Fitting a nanobody to a helical face of a HEAT repeat protein

A surface that mixes oily and charged side chains poses an awkward problem for a binder. Covering the oily parts is favorable, but covering a nearby charge strips away its water, a cost that usually has to be repaid with a polar partner. The target here, a HEAT repeat domain-containing protein from Actinomycetes, presented such a surface: helices with aromatic rings and leucines set among glutamates and arginines. All the structures and outcomes described below were predicted by computer, and none was measured in an experiment.

Target sequence: MSRTFREAMWLMRRHDPQRREDGFNLLRPVAHEHVDELIEAFHAERDDHGLRYWLLELIGEARSDTALPVLAAQLDADDELFRTCAERSLRLLDTKEARRLLYEWNQRASGDHRRANRG

Starting nanobody: QVQLQESGGGLVQPGSSLRLSCAASGFDFDFLKYHWVRQAPGKGPEWVSSISGLSGNTNYATSVKGRFSISRDNPSKTLYLQMNSLRPEDSAVYYCAATFLFYSGPLGGDFYYRGQGTQVTVSS

Backbone model:
Amino acid sequence: MSRTFREAMWLMRRHDPQRREDGFNLLRPVAHEHVDELIEAFHAERDDHGLRYWLLELIGEARSDTALPVLAAQLDADDELFRTCAERSLRLLDTKEARRLLYEWNQRASGDHRRANRG
Amino acid sequence: QVQLQESGGGLVQPGSSLRLSCAASGFDFDFLKYHWVRQAPGKGPEWVSSISGLSGNTNYATSVKGRFSISRDNPSKTLYLQMNSLRPEDSAVYYCAATFLFYSGPLGGDFYYRGQGTQVTVSS
Repeated sequence: MSRTFREAMWLMRRHDPQRREDGFNLLRPVAHEHVDELIEAFHAERDDHGLRYWLLELIGEARSDTALPVLAAQLDADDELFRTCAERSLRLLDTKEARRLLYEWNQRASGDHRRANRG
Repeated sequence: QVQLQESGGGLVQPGSSLRLSCAASGFDFDFLKYHWVRQAPGKGPEWVSSISGLSGNTNYATSVKGRFSISRDNPSKTLYLQMNSLRPEDSAVYYCAATFLFYSGPLGGDFYYRGQGTQVTVSS
């Protein structure tokens, strides 16, 4: 279990774009098994913006209440992709608390039209 | 704000080629997945092709494989669709779309970004 996570993280930190994507895809089907490791890695990564974004995507895919604090923090991130990922992740989680967080966030964001173009 | 804008459509004869472009703005282009989707009058949307923004891995619908080629240029934040050997059944409004790498839902649901579309008409 932790061996798979270590391998995926090593791959995602390569310079080669294909190796990075391979690491992401290794964790994708098993994200729910690695929630605590994903959250820890997200908080620890300070420099690789793309890796942080991919870790946040994986955290959302895990669909775990453990992620509520990190997702709530990212609703107010400076980067739109982090905000959009957090909003999506909370909608997919769909617990009472996740819905409350989204409701409160939408109320404070109502004048900003933060929803992306959806066609 | 995330924005996508398609261009390059037109009226062409069967067998012709056409290149569509999609200009993206308001987000970091490299970390998403990009798609072309088309919609003919009176029909639902049809997925055409996808490309990963980072790896460049591509996938195609069976109906266009071998004739269409998707590509992107990350520095200019531009997505392309090269369409060769065009047929009357390729006539549609073509949309570019952006999704997260994990996104597996219908193109048109929540968290799907898409432009206004560009018309392609293949007619004698």

Residues are numbered sequentially along each chain, without an antibody numbering scheme. The 124-residue nanobody began with all three binding loops on the target. CDR1 lay against the target's Tyr53, Trp54 and Leu81, CDR2 sat around its Glu21, and CDR3 reached from its Phe24 to its Arg88. A script chose the swaps, making each mutant from the current lead, the best design up to that point.

F102W, in CDR3, ranked lower than the starting design and was dropped. The binder's Phe102 had rested against the target's Phe24, Arg28, Glu57, Leu58 and Glu61. Tryptophan's larger ring system may have been hard to accommodate there, but the mutant could not be placed reliably enough to check.

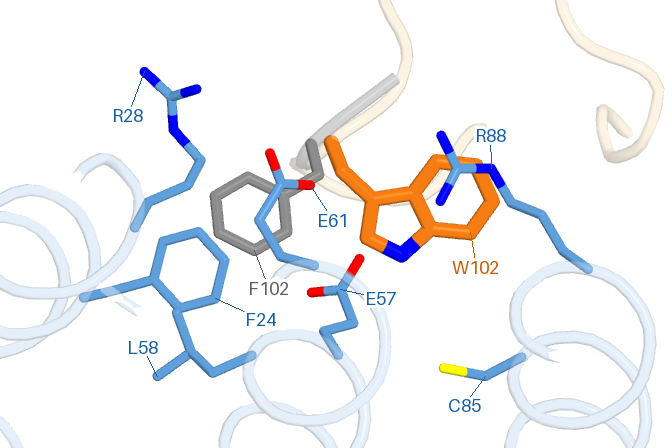
F102W near the target's Phe24, Arg28, Leu58 and Glu61, with the old side chain in gray, the new one in orange and target residues in blue. Each close-up shows one of several predicted models, with close polar atoms joined by dashes; only those that persist from model to model count as bonds in the text.

Next door, L101F was expected to help, and this mutant became the current lead. Leucine had touched the target's Phe24 and Trp54 and made a backbone hydrogen bond to its Glu57. Phenylalanine kept all of that and also reached the target's Glu21, while the binder's Phe31 gained contact with target Arg20. A flat ring probably filled the space beside the two aromatic residues more fully.

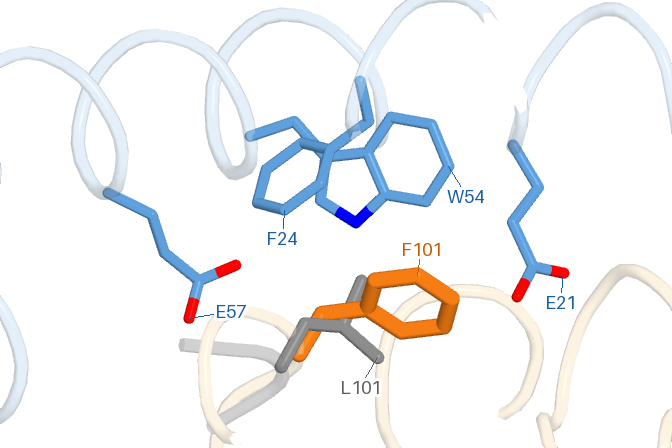
L101F beside the target's Glu21, Phe24, Trp54 and Glu57.

Adding a hydroxyl to that ring with F101Y lowered the ranking, so phenylalanine stayed. Tyrosine hydrogen bonded to the target's Glu21 but gave up the contact with Phe24 and the backbone bond to Glu57. The binder's Ser55 also lost its backbone bond to Glu21, and its Tyr112 came away from target Arg88. Satisfying the hydroxyl seemed to pull the ring out of a better position.

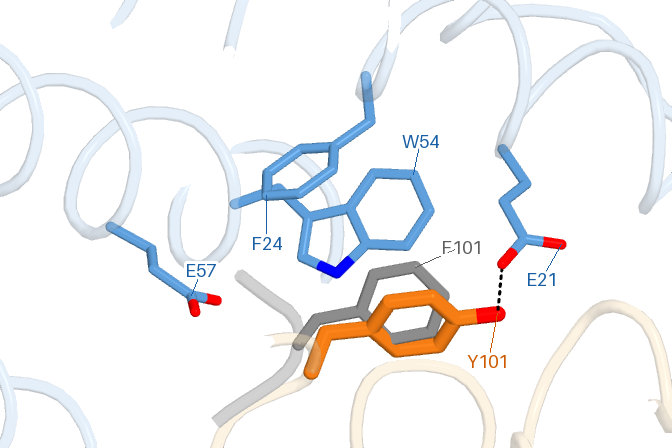
F101Y with the target's Glu21, Phe24, Trp54 and Glu57.

The CDR2 swap S52N ranked higher and was carried forward. Serine had already hydrogen bonded to the target's Glu21, and asparagine kept that bond while also lying against the glutamate. The longer polar side chain plausibly made a closer fit without leaving the charge unpartnered. The binder's Tyr112 lost its contacts with target Arg88 here too, which suggested that they were dispensable.

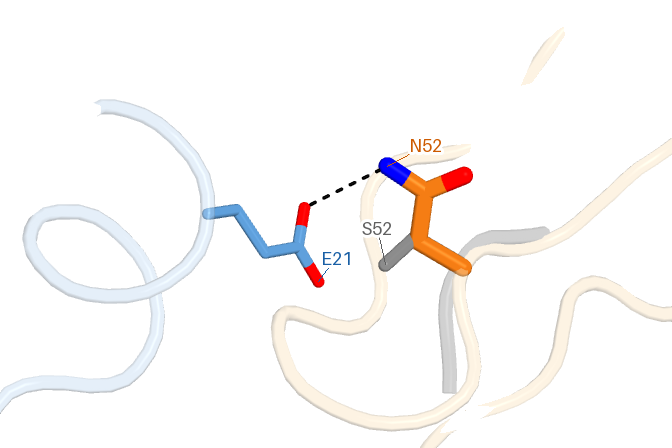
S52N next to the target's Glu21.

L54Q, in the same loop, was expected to hurt badly and was discarded. The binder's Leu54 had covered the target's Pro17, Arg20 and Trp54. Glutamine still touched Trp54 and added a hydrogen bond to Arg20 and a backbone bond to Glu21, but it left Pro17. The binder's Phe102 also lost touch with target Glu61. The new bonds apparently could not repay the loss of a nonpolar cover.

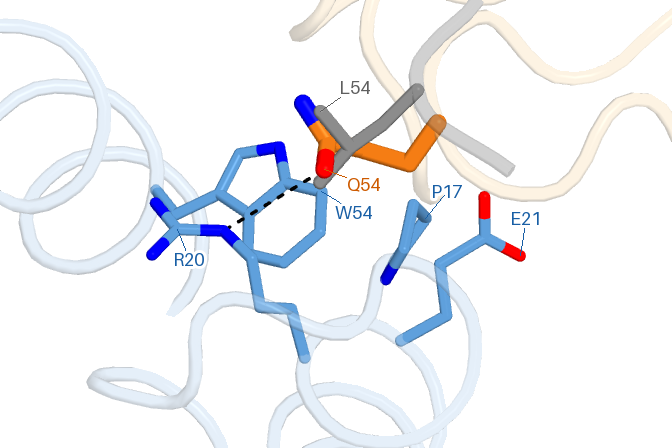
L54Q among the target's Pro17, Arg20, Glu21 and Trp54.

Back in CDR3, the F101P mutant ranked far below the current lead. Phenylalanine had supplied a ring against the target's Glu21, Phe24 and Trp54, plus a backbone bond to its Glu57. Proline has neither an aromatic ring nor a backbone NH, and it restricts a loop's shape. Any of these could have mattered, but the prediction gave no dependable arrangement to inspect.

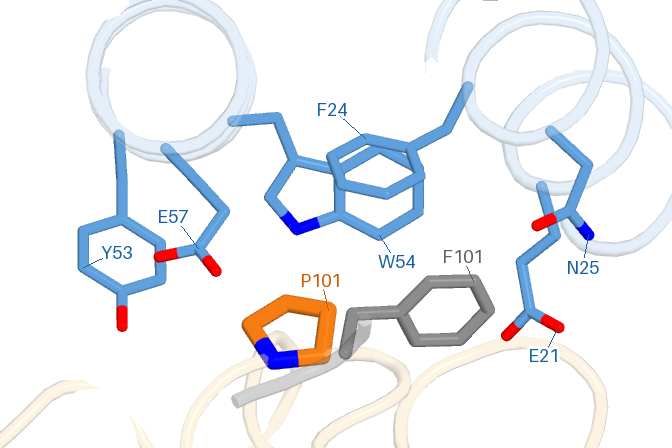
F101P near the target's Glu21, Phe24, Trp54 and Glu57.

With F31M, in CDR1, the design ranked lower, and the swap was not kept. The binder's Phe31 had leaned on the target's Arg20, Gly50 and Trp54. Methionine preserved a backbone bond to Trp54 but settled against His49, Gly50, Tyr53 and Leu81. In the other loops, the binder's Asn52, Ser55 and Phe100 all shed contacts, so the rigid ring may have helped seat the wider interface.

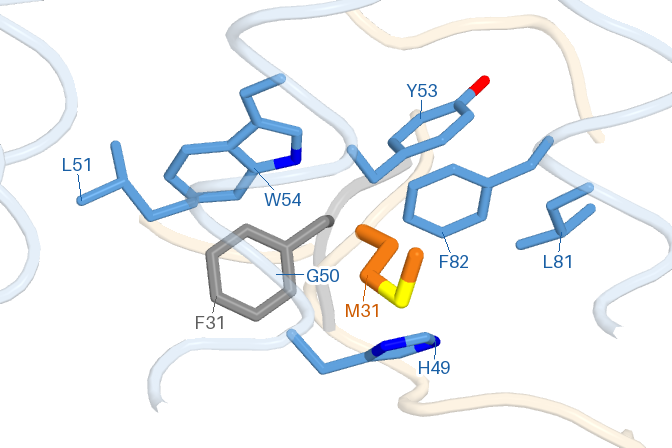
F31M with the target's His49, Gly50, Tyr53, Trp54 and Leu81.

Y112L, in CDR3, ranked higher and took over as the current lead. Tyrosine had lain against the target's Leu81 and Thr84, hydrogen bonding to Thr84 and to the backbone of Leu81, whereas leucine only grazed them. The binder's Phe102 gained contact with target Leu58, while its Asp110 lost a salt bridge to target Arg88. These changes, mostly losses, did not readily explain the improvement.

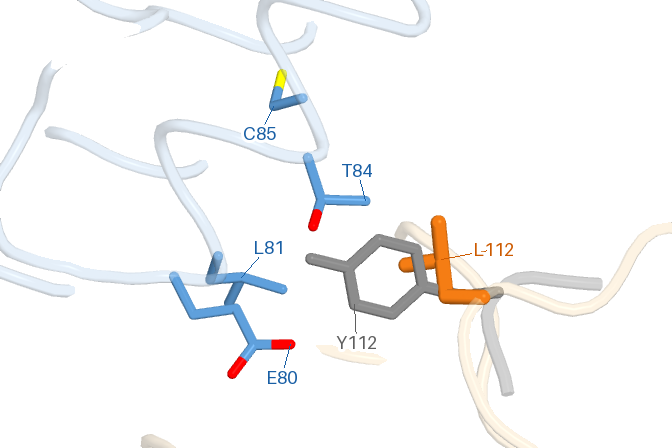
Y112L beside the target's Glu80, Leu81, Thr84 and Cys85.

The neighboring swap Y113H was expected to hurt, and tyrosine was retained. It had rested on the target's Leu81, while histidine made a hydrogen bond to Glu80 instead. The binder's Leu112 settled against target Thr84, but its Phe102 left target Leu58. Trading nonpolar contact for a bond that must compete with water was probably a poor exchange.

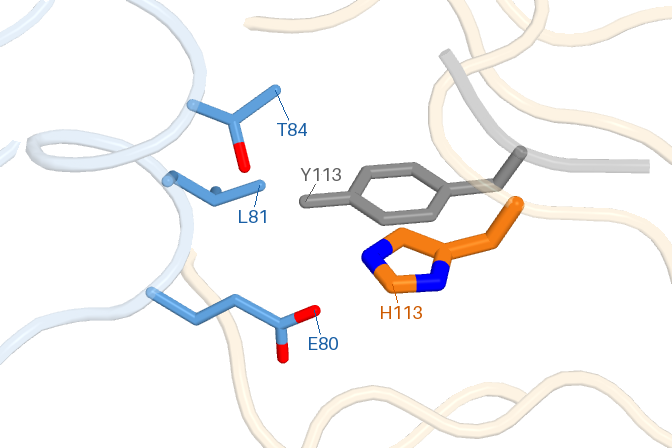
Y113H near the target's Glu80, Leu81 and Thr84.

L32W, in CDR1, sent the ranking sharply lower and was rejected. The binder's Leu32 had been another of the side chains touching the target's Leu81. No trustworthy placement emerged for the mutant, so crowding by the much bulkier tryptophan remained only a plausible explanation.

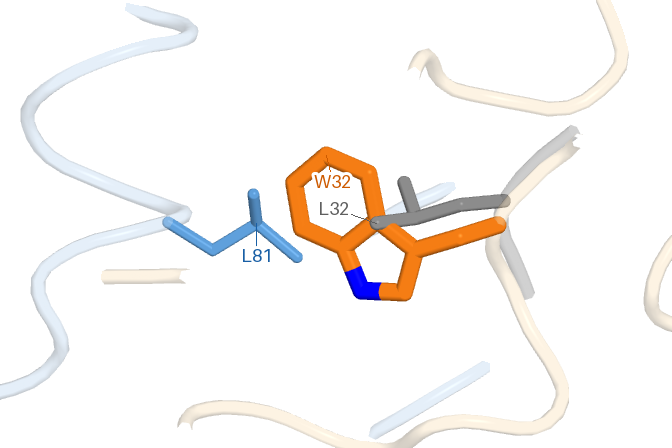
L32W beside the target's Leu81, with the mutant laid onto the earlier design's pose.

The CDR2 mutant L54K ranked far lower, leaving the current lead in place. Leucine had been in contact with the target's Pro17, Arg20, Glu21 and Trp54, and the lysine complex was too uncertain to read. Although lysine could in principle pair with Glu21, the result fitted the idea that this spot preferred a nonpolar side chain. Repulsion from Arg20 may have added to the cost.

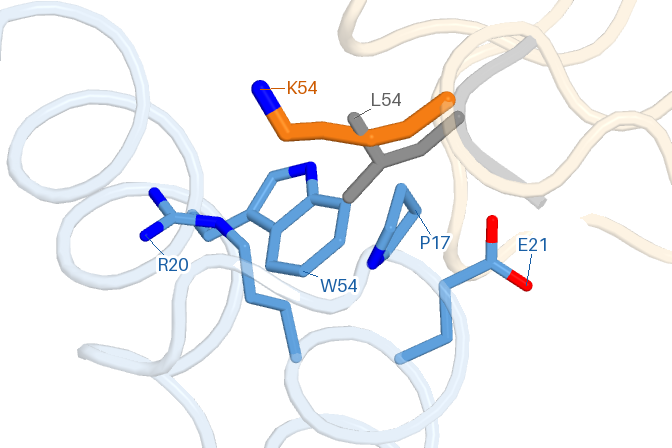
L54K among the target's Pro17, Arg20, Glu21 and Trp54.

F102L left the ranking about level, so the current lead kept its phenylalanine. Leucine held on to the target's Phe24, Arg28 and Glu61, exchanged Leu58 for Glu57, and added a backbone bond to Glu57 alongside the one to Arg28. The binder's Tyr113 lost contact with target Leu81. Together with the tryptophan result, this suggested that position 102 suited a moderately sized hydrophobic group, aromatic or not.

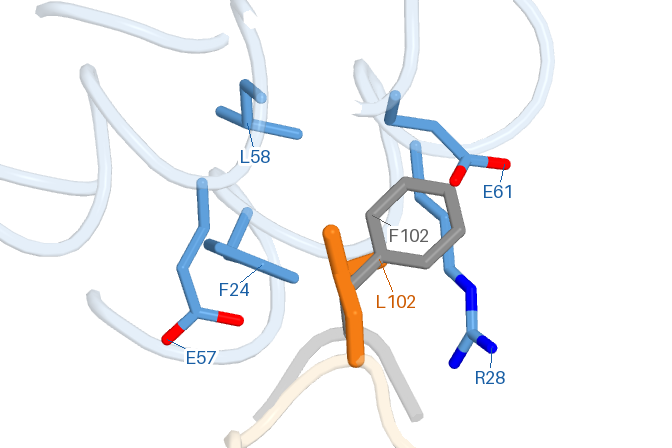
F102L with the target's Phe24, Arg28, Glu57, Leu58 and Glu61.

L54Q came up again, now in a design carrying Leu112, and it ranked lower and was set aside. Glutamine touched the target's Glu21 and Trp54 but lacked leucine's contacts with Pro17 and Arg20. The penalty was smaller than before, yet both glutamine mutants left Pro17, which pointed again to the value of covering that nonpolar ring.

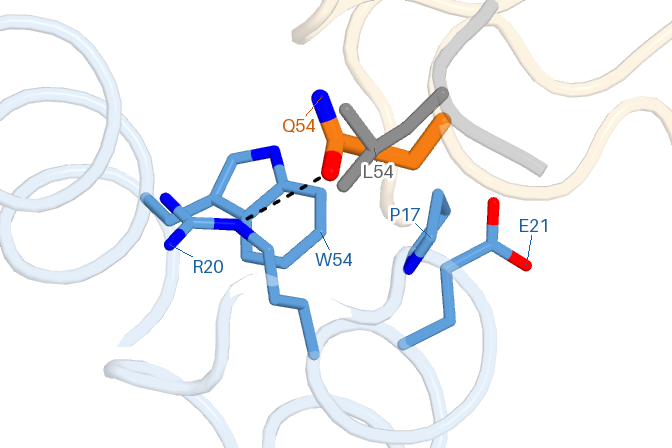
L54Q beside the target's Pro17, Arg20, Glu21 and Trp54.

Farther along CDR2, N57Y was expected to make little difference and was not adopted. Asparagine had hydrogen bonded to the target's Gln18, while tyrosine found no lasting partner. Elsewhere, the binder's Leu112 gained contact with target Thr84, and its Lys33 moved away from the similarly charged target Arg28. Either the Gln18 bond was worth little or these shifts offset its loss.

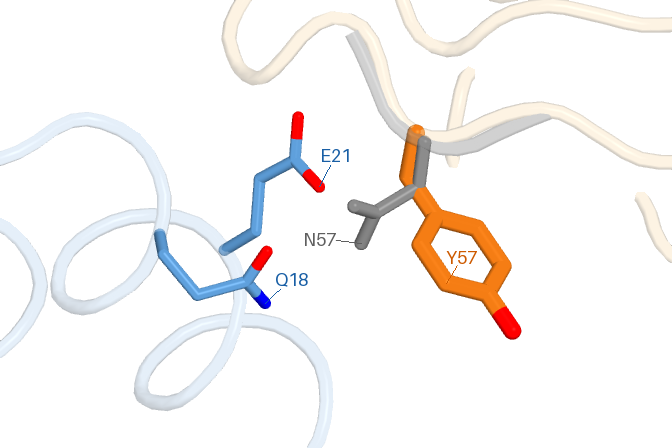
N57Y near the target's Gln18 and Glu21.

The CDR3 swap F111D ranked higher and became part of the current lead. Neither the outgoing phenylalanine nor the new aspartate touched the target consistently. However, the binder's Tyr103 now hydrogen bonded to the target's Glu61 and Arg88 and lay against the arginine, and its Lys33 no longer sat close to target Arg28. The benefit was probably indirect, perhaps arising from a change in how the loop sat.

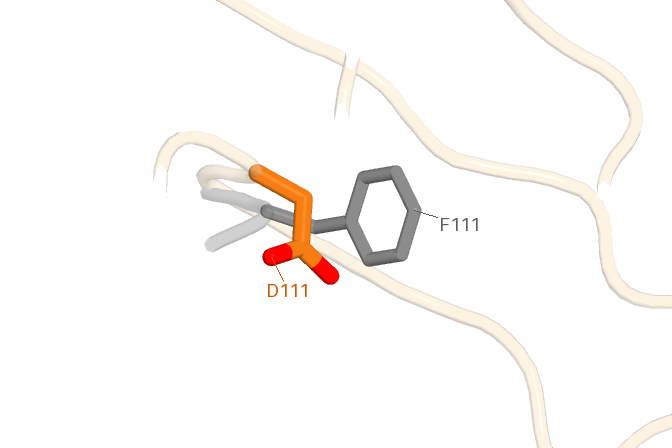
F111D, with no target residue close enough to be drawn.

D28I, in CDR1, ranked about the same, and aspartate stayed. It had touched the target's Tyr53, whereas isoleucine made no persistent contact. That interaction seemed to contribute little to the predicted binding.

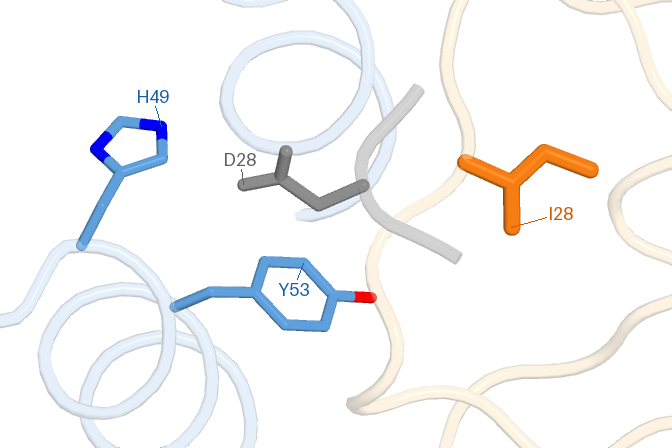
D28I near the target's His49 and Tyr53.

F101W was expected to hurt a great deal and was not carried forward. Like phenylalanine, tryptophan touched the target's Glu21, Phe24 and Trp54 and made the backbone bond to Glu57, although the binder's Tyr103 lost its hydrogen bond to target Glu61. Such similar contacts did not account for so large a drop. Since leucine, tyrosine and proline had also fared worse, this CDR3 position appeared to be selective about both size and shape.

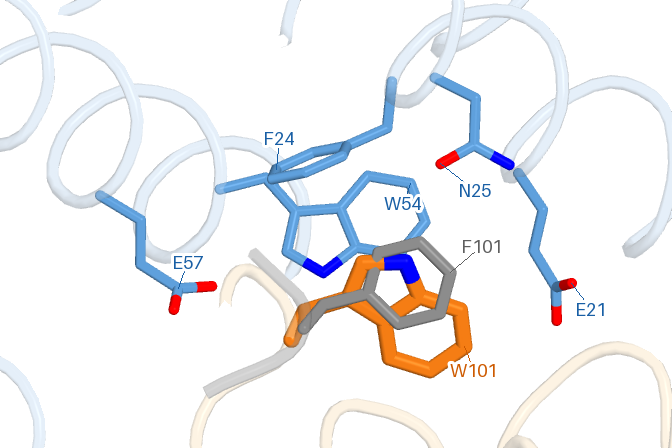
F101W with the target's Glu21, Phe24, Asn25, Trp54 and Glu57.

The CDR1 mutant F27D ranked lower than the current lead and was dropped. Phenylalanine had pressed against the target's Leu81, which aspartate scarcely reached. The binder's framework residue Val2 lost its contact and backbone bond with target Glu80, which the binder's Gln1 touched instead, and its Phe102 left target Leu58. The swap likely removed useful nonpolar cover while bringing a negative charge toward the acidic Glu80.

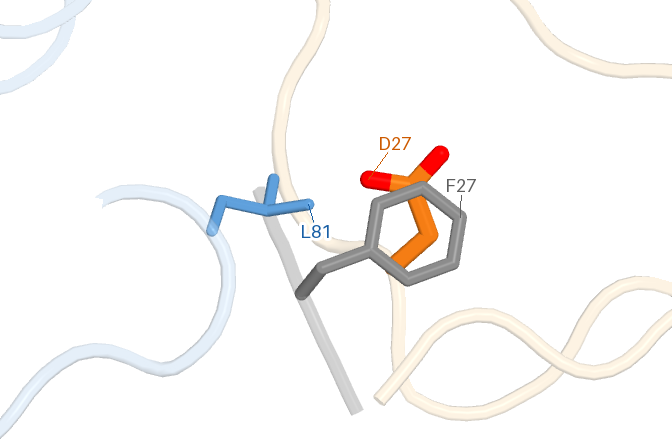
F27D beside the target's Leu81.

The best design overall carried L101F, S52N, Y112L and F111D. It ranked far higher than the starting nanobody, and its interface was predicted with confidence.

Final nanobody: QVQLQESGGGLVQPGSSLRLSCAASGFDFDFLKYHWVRQAPGKGPEWVSSINGLSGNTNYATSVKGRFSISRDNPSKTLYLQMNSLRPEDSAVYYCAATFFFYSGPLGGDDLYRGQGTQVTVSS

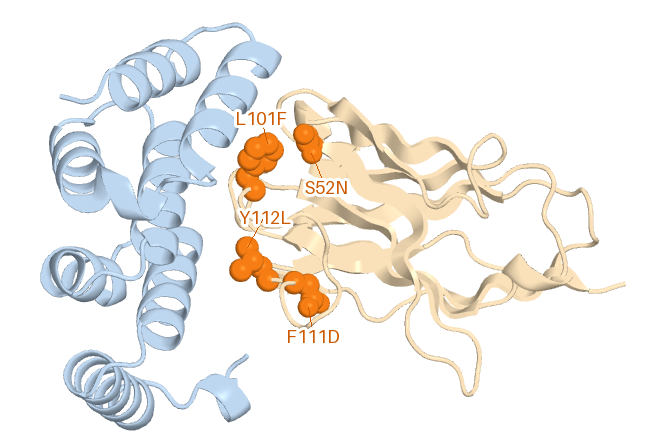
The whole final complex, with the target in pale blue, the binder in pale orange and the side chains that differ from the start as orange spheres.

For this target, the predictions favored well-fitted hydrophobic side chains in each loop. In CDR3, that meant phenylalanine at binder position 101, against the target's Phe24 and Trp54, and phenylalanine or leucine at 102. The binder's Phe100 also sat in the interface but was never varied. Leucine at binder position 54 and phenylalanine at 31 covered the region around target Arg20 and Trp54, while the binder's Phe27, Leu32 and Tyr113 gathered around target Leu81.

Polar groups were favored where they met the target's charges without displacing that cover. The binder's Asn52 and Ser55 partnered target Glu21, its Tyr103 bridged target Glu61 and Arg88, and its Asp110 paired with Arg88 again in the final model. Aspartate at binder position 111 and leucine at 112 were preferred despite little or no direct contact. The predictions argued against tryptophan at binder positions 32, 101 and 102, proline or tyrosine at 101, and methionine at 31. They also disfavored the more polar or charged replacements tried at 27, 54 and 113, even when these brought a new hydrogen bond.